# Reviewing a minibinder against peptide chain release factor 2

The target is peptide chain release factor 2 from Eubacteriales, a protein that ends translation at stop codons. The sequence used here may be only one domain of it.

Target sequence: MSSNENIKELLKTMLSIKKEMEILENSIKGATKLDDLDYVETDFEDLKDQILILEEELEELSETTEEEFKALKIYQEPISCDTYGLGPWQ

The site is a long, almost entirely helical surface, where leucine, isoleucine, methionine and phenylalanine lie among glutamates and lysines. The binder has 85 residues and lays two helices along it.

Starting binder sequence: SLRILRMIRDLLREVKANRRLVGKFIRIYRRLIRVGNEPRDSPDKGRRVARTFRRLLRETKKLRRMMSKDERMVRNILAENEAAN

Here is the predicted structure of the unmutated complex.
Amino acid sequence: MSSNENIKELLKTMLSIKKEMEILENSIKGATKLDDLDYVETDFEDLKDQILILEEELEELSETTEEEFKALKIYQEPISCDTYGLGPWQ
Amino acid sequence: SLRILRMIRDLLREVKANRRLVGKFIRIYRRLIRVGNEPRDSPDKGRRVARTFRRLLRETKKLRRMMSKDERMVRNILAENEAAN
Repeated sequence: MSSNENIKELLKTMLSIKKEMEILENSIKGATKLDDLDYVETDFEDLKDQILILEEELEELSETTEEEFKALKIYQEPISCDTYGLGPWQ
Repeated sequence: SLRILRMIRDLLREVKANRRLVGKFIRIYRRLIRVGNEPRDSPDKGRRVARTFRRLLRETKKLRRMMSKDERMVRNILAENEAAN
């Protein structure tokens, strides 16, 4: 699975969270009494959990991206300069 | 690339802030329920309910705007990654 497909899955999660936010905002805007808000707390706790999942997915993507960057750096820049005693010979 | 990594880390920071904002929202909601359940003759109950409800709605709109910003950031990361590959 390509990194583009992983980023597209993040976008999908983000759009789901956005849709849930729109539903919650509309429910709050339409409320005329406290009973109309009975499920708002549970819905926001669920939203908080979804945002945590998005956070975890982003942490994983950040780690994967950093590993790819470090791997490219190793192949492109030999360490001869950091071993000064061997420097001009390498 | 290093630019993509920086964009991802910026988005992660924003998402963590958004999760904290949801926590604040839940506290405002709990205050609204608490004030709404006070005795009818409680001092300034009507005004305090209205103020708390307006705050709840304002924070909900703020969170929705922040999530829209986060969506644009994901789309920017996708575009940058597609251009790199």

All structures here, and all judgments of whether binding rises, falls or holds, are computed rather than measured. Each step alters the current lead, the best design so far, and is compared with it.

## Step 1: R9K+Y29M

Modeling suggests that, with R9K+Y29M, the binder loses much of its affinity. In helix 1 of the starting design, R9 hydrogen-bonds to target S62 and forms a salt bridge with E66. Binder Y29 rests against target V40 and E41 and hydrogen-bonds to the backbone of L37.

The variant cannot be placed reliably on the target. Lysine keeps the charge, whereas methionine lacks both ring and hydroxyl, so Y29M is the likelier cause, though neither substitution is tested alone. Both are dropped.

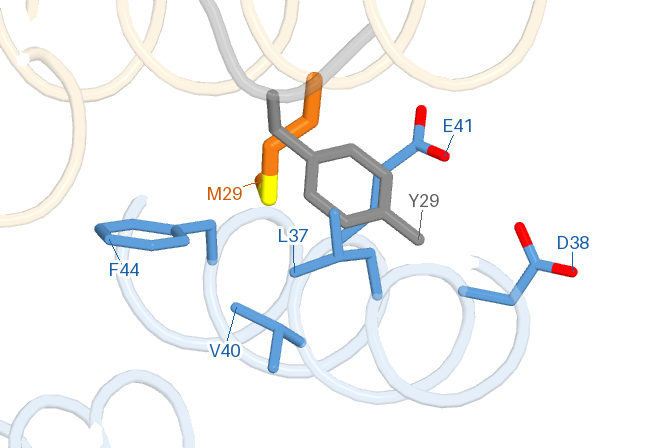
Y29M is shown with the old side chain in gray, the new one in orange, and target L37, D38, V40, E41 and F44 in blue. These views use one predicted model apiece and draw its polar contacts as dashes; the description keeps to bonds found in a majority of the models.

## Step 2: L5F

Bottom line on L5F: poorer predicted binding. In helix 1, binder L5 fits against target S62, T65 and E66, while phenylalanine reaches only E66. Nearby, binder I8 loses target T65, and binder R9 loses both polar links. The ring probably fits this spot poorly and disturbs its neighbors, so leucine stays.

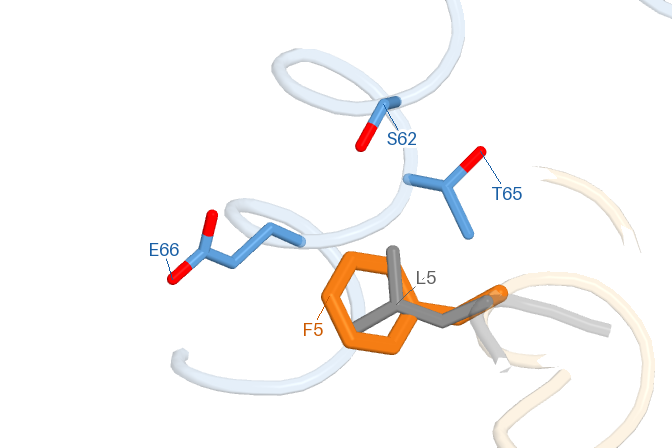
L5F is shown beside target S62, T65 and E66.

## Step 3: D70M+N81A

The verdict on D70M+N81A is essentially unchanged binding in the model. Both positions lie in helix 2. Binder residue 70 contacts target M14 as either aspartate or methionine. Binder N81 hydrogen-bonds to target S3 and N4 and leans on I7, whereas alanine only grazes N4 and I7.

Those hydrogen bonds may be worth little, or new packing by binder T60 and M67 may offset their loss. The pair is not kept.

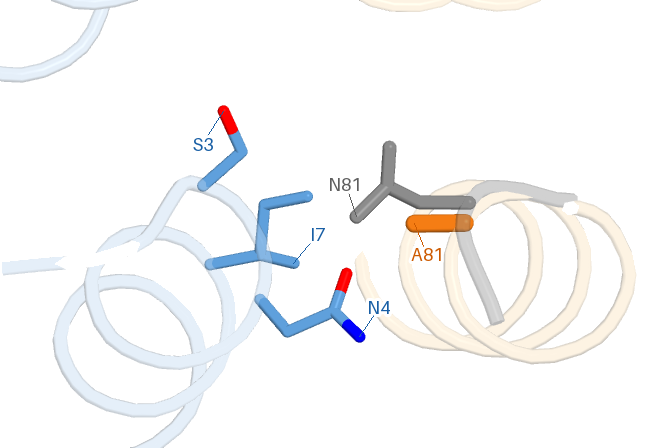
N81A is shown with target S3, N4 and I7.

## Step 4: N37W

With N37W, modeling points to a large loss of affinity. Binder N37, in helix 1, has no consistent contact with the target, and the tryptophan variant yields no trustworthy bound arrangement. Contacts do not explain the result, although a bulky ring might disturb the binder's own fold. The starting design remains the current lead.

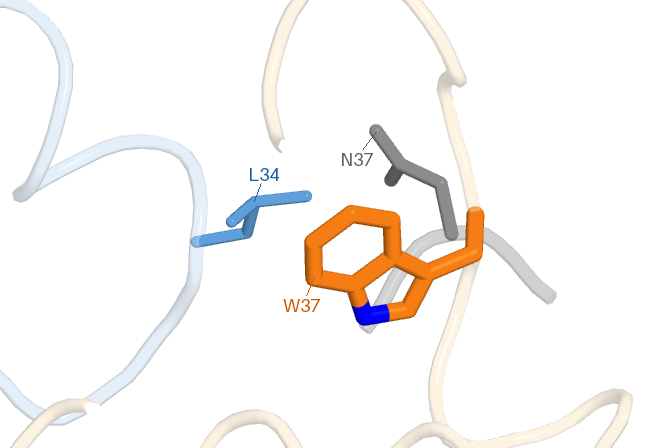
N37W is shown with target L34.

## Step 5: V74L

Bottom line on V74L: improved predicted binding. In helix 2, binder V74 touches target L10 and L11. Leucine keeps both and also reaches target I7 and M14, so its extra carbon appears to fill this nonpolar patch more completely.

Binder E82 also gains a salt bridge to target K8, while a few packing contacts elsewhere lapse. The V74L variant becomes the current lead.

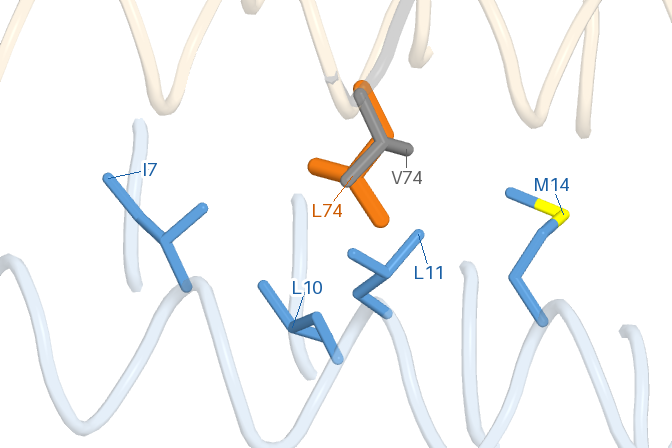
V74L is shown among target I7, L10, L11 and M14.

## Step 6: N85S

The verdict on N85S is about the same computed affinity. The binder's last residue brushes target S3 and N4 as asparagine, and only N4 as serine. This loop position seems too loosely engaged to matter, and the current lead keeps N85.

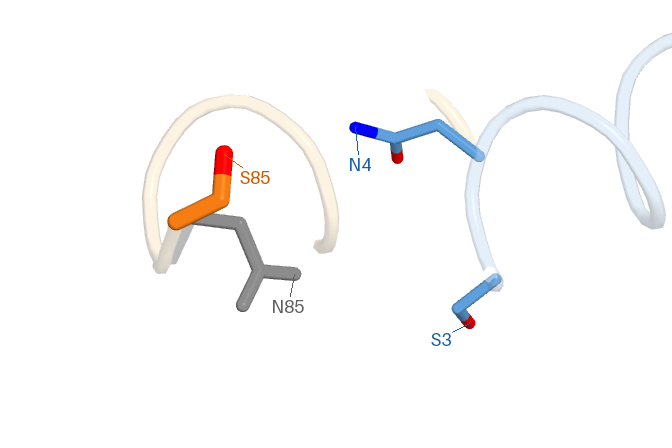
N85S is shown near target S3 and N4.

## Step 7: E82Q

Modeling suggests that E82Q costs the binder affinity. In helix 2, E82 pairs with target K8. Glutamine is similar in size but uncharged, and it makes no lasting contact with the target.

Losing the charge pair is a plausible cause, but the binder also sits differently, so the effect may extend beyond one salt bridge. E82 stays.

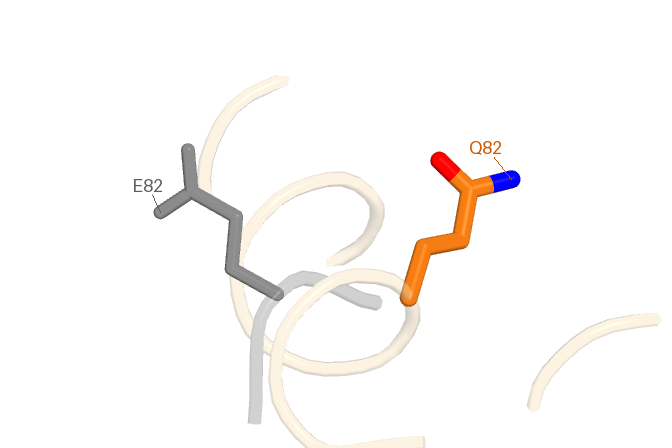
E82Q is shown with the old binder laid onto the new pose and no target residue close enough to draw.

## Step 8: R19F+F53H

Bottom line on R19F+F53H: predicted binding is largely unaffected. In helix 1, binder R19 lies against target I51 and L52 and forms a salt bridge with E55. Phenylalanine gives up the bridge, keeps the packing and adds target K48. In helix 2, binder F53 contacts target I28 and L37, while histidine instead hydrogen-bonds to the backbone of I28.

Each exchange may be even, or one may cancel the other. Neither is carried forward.

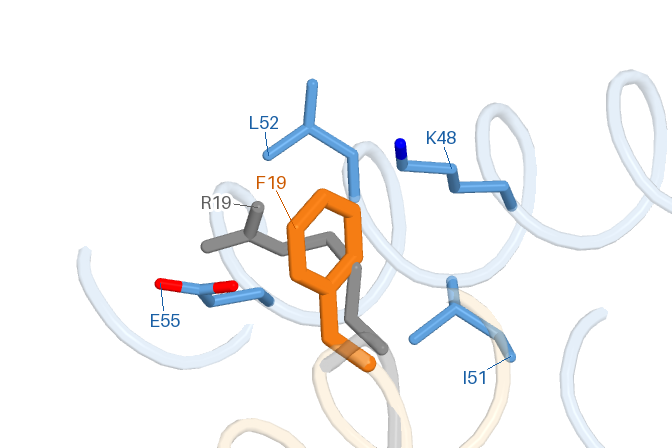
R19F is shown with target K48, I51, L52 and E55.

## Step 9: F25I

The verdict on F25I is improved binding in the model. Binder F25, in helix 1, touches target I28, V40 and F44, whereas isoleucine touches only F44. However, binder R19, Y29 and T60 gain packing against target K48, L37 and M21, respectively.

A smaller hydrophobic side chain may let both helices settle better, even though it reaches less of the target itself. F25I joins V74L in the current lead.

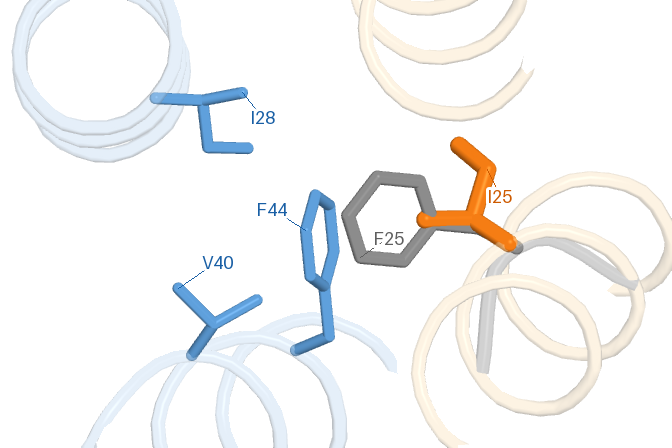
F25I is shown with target I28, V40 and F44.

## Step 10: R64Y

With R64Y, the modeled affinity falls sharply. Binder R64, in helix 2, lies along target E22 and E25 and forms a salt bridge with the latter. The variant has no dependable placement, so its contacts are unknown. A flexible, positive side chain probably suits this acidic patch much better than a rigid, neutral ring. R64 is retained.

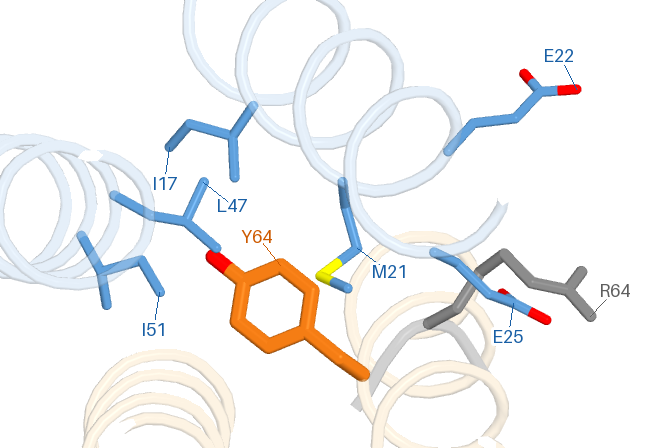
R64Y is shown with the variant laid onto the earlier design's pose, near target I17, M21, E22, E25, L47 and I51.

## Step 11: I8A

Bottom line on I8A: weaker predicted binding. In helix 1, binder I8 nestles against target L61, S62 and T65, while alanine scarcely reaches S62. Binder T60 also loses target M21. The short methyl group likely leaves the space at position 8 underfilled, and the substitution is dropped.

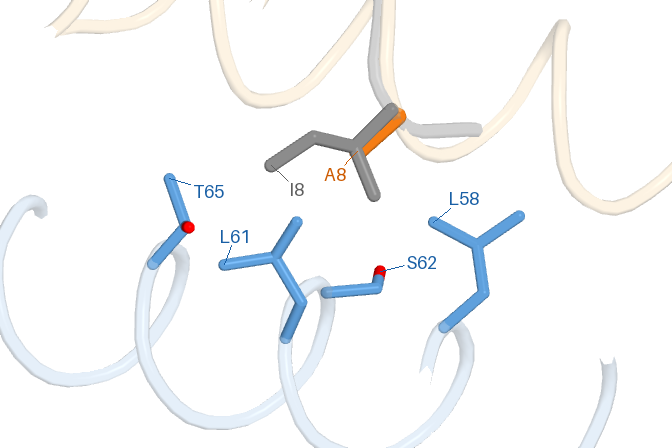
I8A is shown with target L58, L61, S62 and T65.

## Step 12: L12I+K61S

The verdict on L12I+K61S is higher computed affinity. In helix 1, binder residue 12 keeps target E59 and trades E55 for L58, a more natural partner for a hydrophobic side chain. In helix 2, binder K61 rests against target E25, whereas serine hydrogen-bonds to it.

Binder M67 also gains target K18, M21 and I51, although some packing is lost elsewhere. Neither substitution can take sole credit, and both enter the current lead.

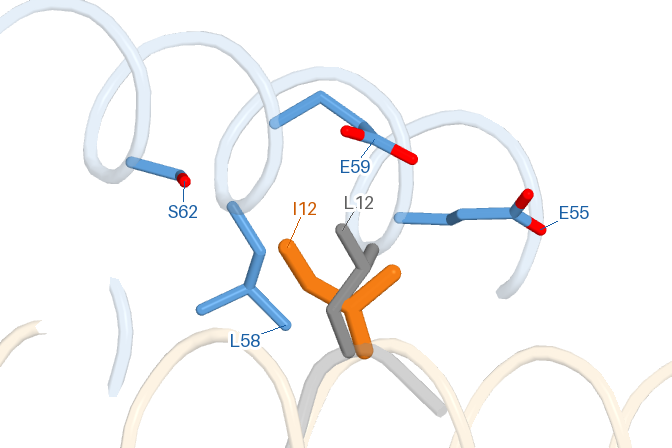
L12I is shown with target E55, L58, E59 and S62.

## Step 13: L11M+E71I

Modeling suggests that, with L11M+E71I, the binder loses affinity. Binder residue 11, in helix 1, contacts target M14 and L58 either way. In helix 2, binder E71 touches target L15 and forms a salt bridge with K18. Isoleucine lies against target M14, L15 and K18 but cannot pair with the charge.

Binder M67 also loses target M21 and I51. The lost bridge and packing may explain the decline, but the two substitutions are not separated. Both are discarded.

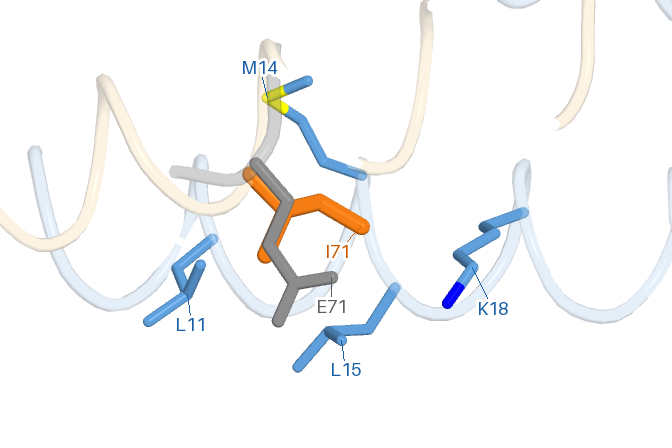
E71I is shown with target L11, M14, L15 and K18.

## Step 14: N85I

Bottom line on N85I: little change in expected binding. The binder's terminal asparagine skims target S3, and isoleucine skims N4 instead. As with serine in step 6, the side chain seems to have little to hold on to. The current lead stands.

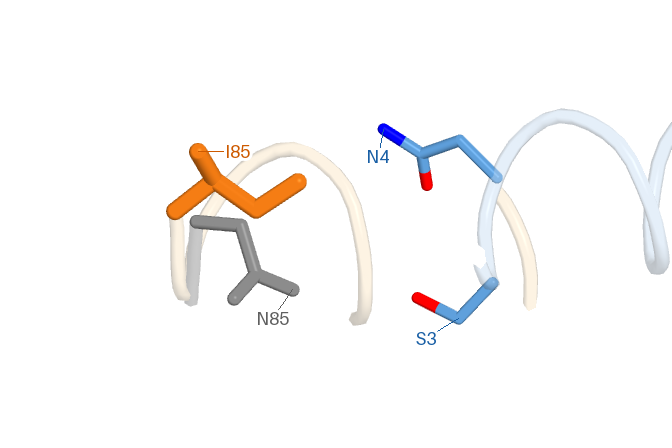
N85I is shown near target S3 and N4.

## Step 15: R30N

The verdict on R30N is roughly unchanged predicted binding. Binder R30, in helix 1, forms salt bridges with target E41 and E45, while asparagine makes only glancing contact with E41. Binder L56 picks up target I28.

That packing may compensate, or the bridges may offer little over interactions with water. R30N is not adopted.

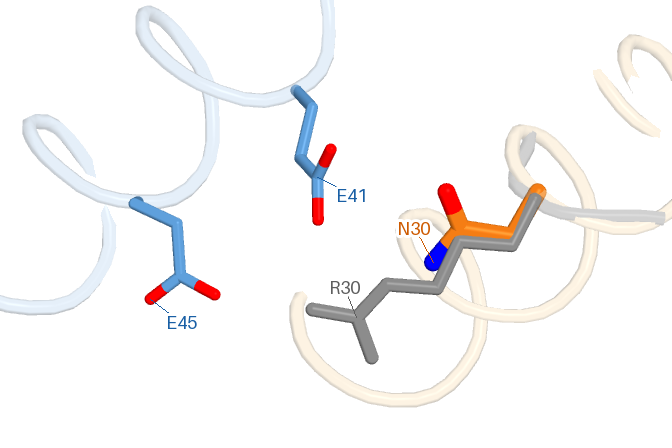
R30N is shown beside target E41 and E45.

## Step 16: R9L

Modeling suggests that, with R9L, the binder retains its affinity. In helix 1, binder R9 pairs with target E66, whereas leucine just brushes S62. Binder N18 gains contact with target I51.

This salt bridge appears dispensable. That adds to the suspicion of Y29M in step 1, although both the replacement at position 9 and the background differ. The current lead keeps R9.

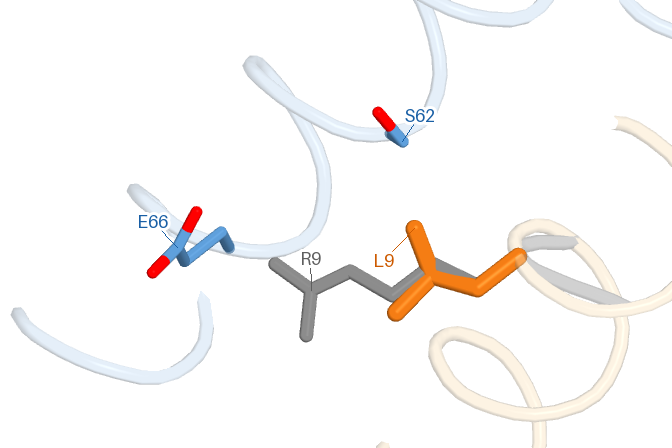
R9L is shown with target S62 and E66.

## Step 17: S61Y

Bottom line on S61Y: predicted binding holds about steady. Binder S61, in helix 2, hydrogen-bonds to target E25, which tyrosine hardly contacts. Binder S68 gains a hydrogen bond to target K18, and binder M67 loses target I51.

The serine's hydrogen bond therefore seems inessential and is unlikely to explain step 12 by itself. S61Y is not kept.

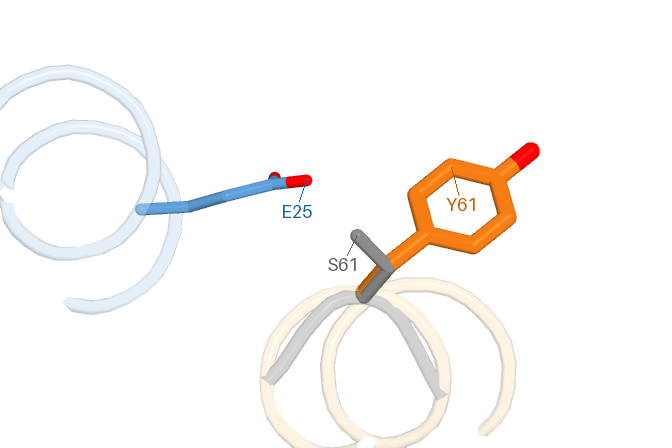
S61Y is shown beside target E25.

## The resulting design

The best design carries L12I+F25I+K61S+V74L. It is predicted to bind far better than the starting design, and its interface is modeled with confidence.

Final binder sequence: SLRILRMIRDLIREVKANRRLVGKIIRIYRRLIRVGNEPRDSPDKGRRVARTFRRLLRETSKLRRMMSKDERMLRNILAENEAAN

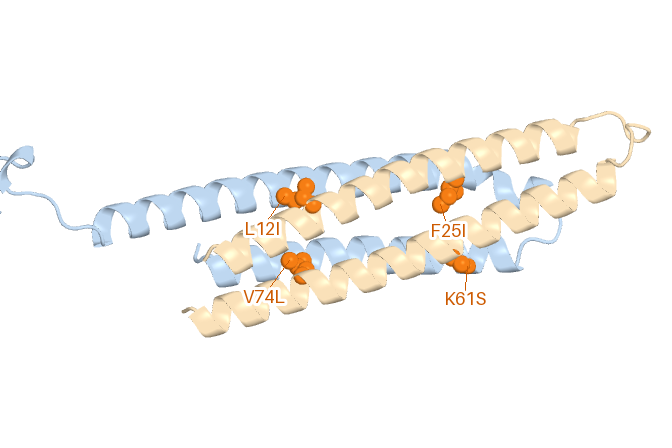
The whole complex is shown with the target in pale blue, the binder in pale orange, and the side chains of L12I+F25I+K61S+V74L as orange spheres.

## What this target wants from a binder

The predictions favor hydrophobic side chains of well-matched size along both binder helices. Leucine does better than phenylalanine at position 5, and isoleucine better than alanine at 8, both facing target S62 and T65. Isoleucine is preferred to phenylalanine at binder position 25, against target F44. Leucine is preferred to valine at binder position 74, against target I7, L10, L11 and M14. Binder I12 and S61 are supported as a pair.

Among charged binder residues, the predictions favor R64 opposite target E22 and E25. They also favor binder E82 over glutamine, although its bridge to target K8 is not among the final design's contacts. Binder Y29, bonded to the backbone of target L37, and binder E71, paired with target K18, look worth keeping, on the weaker evidence of double substitutions.

Binder positions 9, 30, 61 and 85 tolerate the single substitutions tried, as do 19 with 53 and 70 with 81 in pairs, so not every salt bridge or hydrogen bond appears necessary. The predictions argue against a bulky ring at binder position 5, 25, 37 or 64, a very small side chain at 8, and removal of the charge at 64 or 82.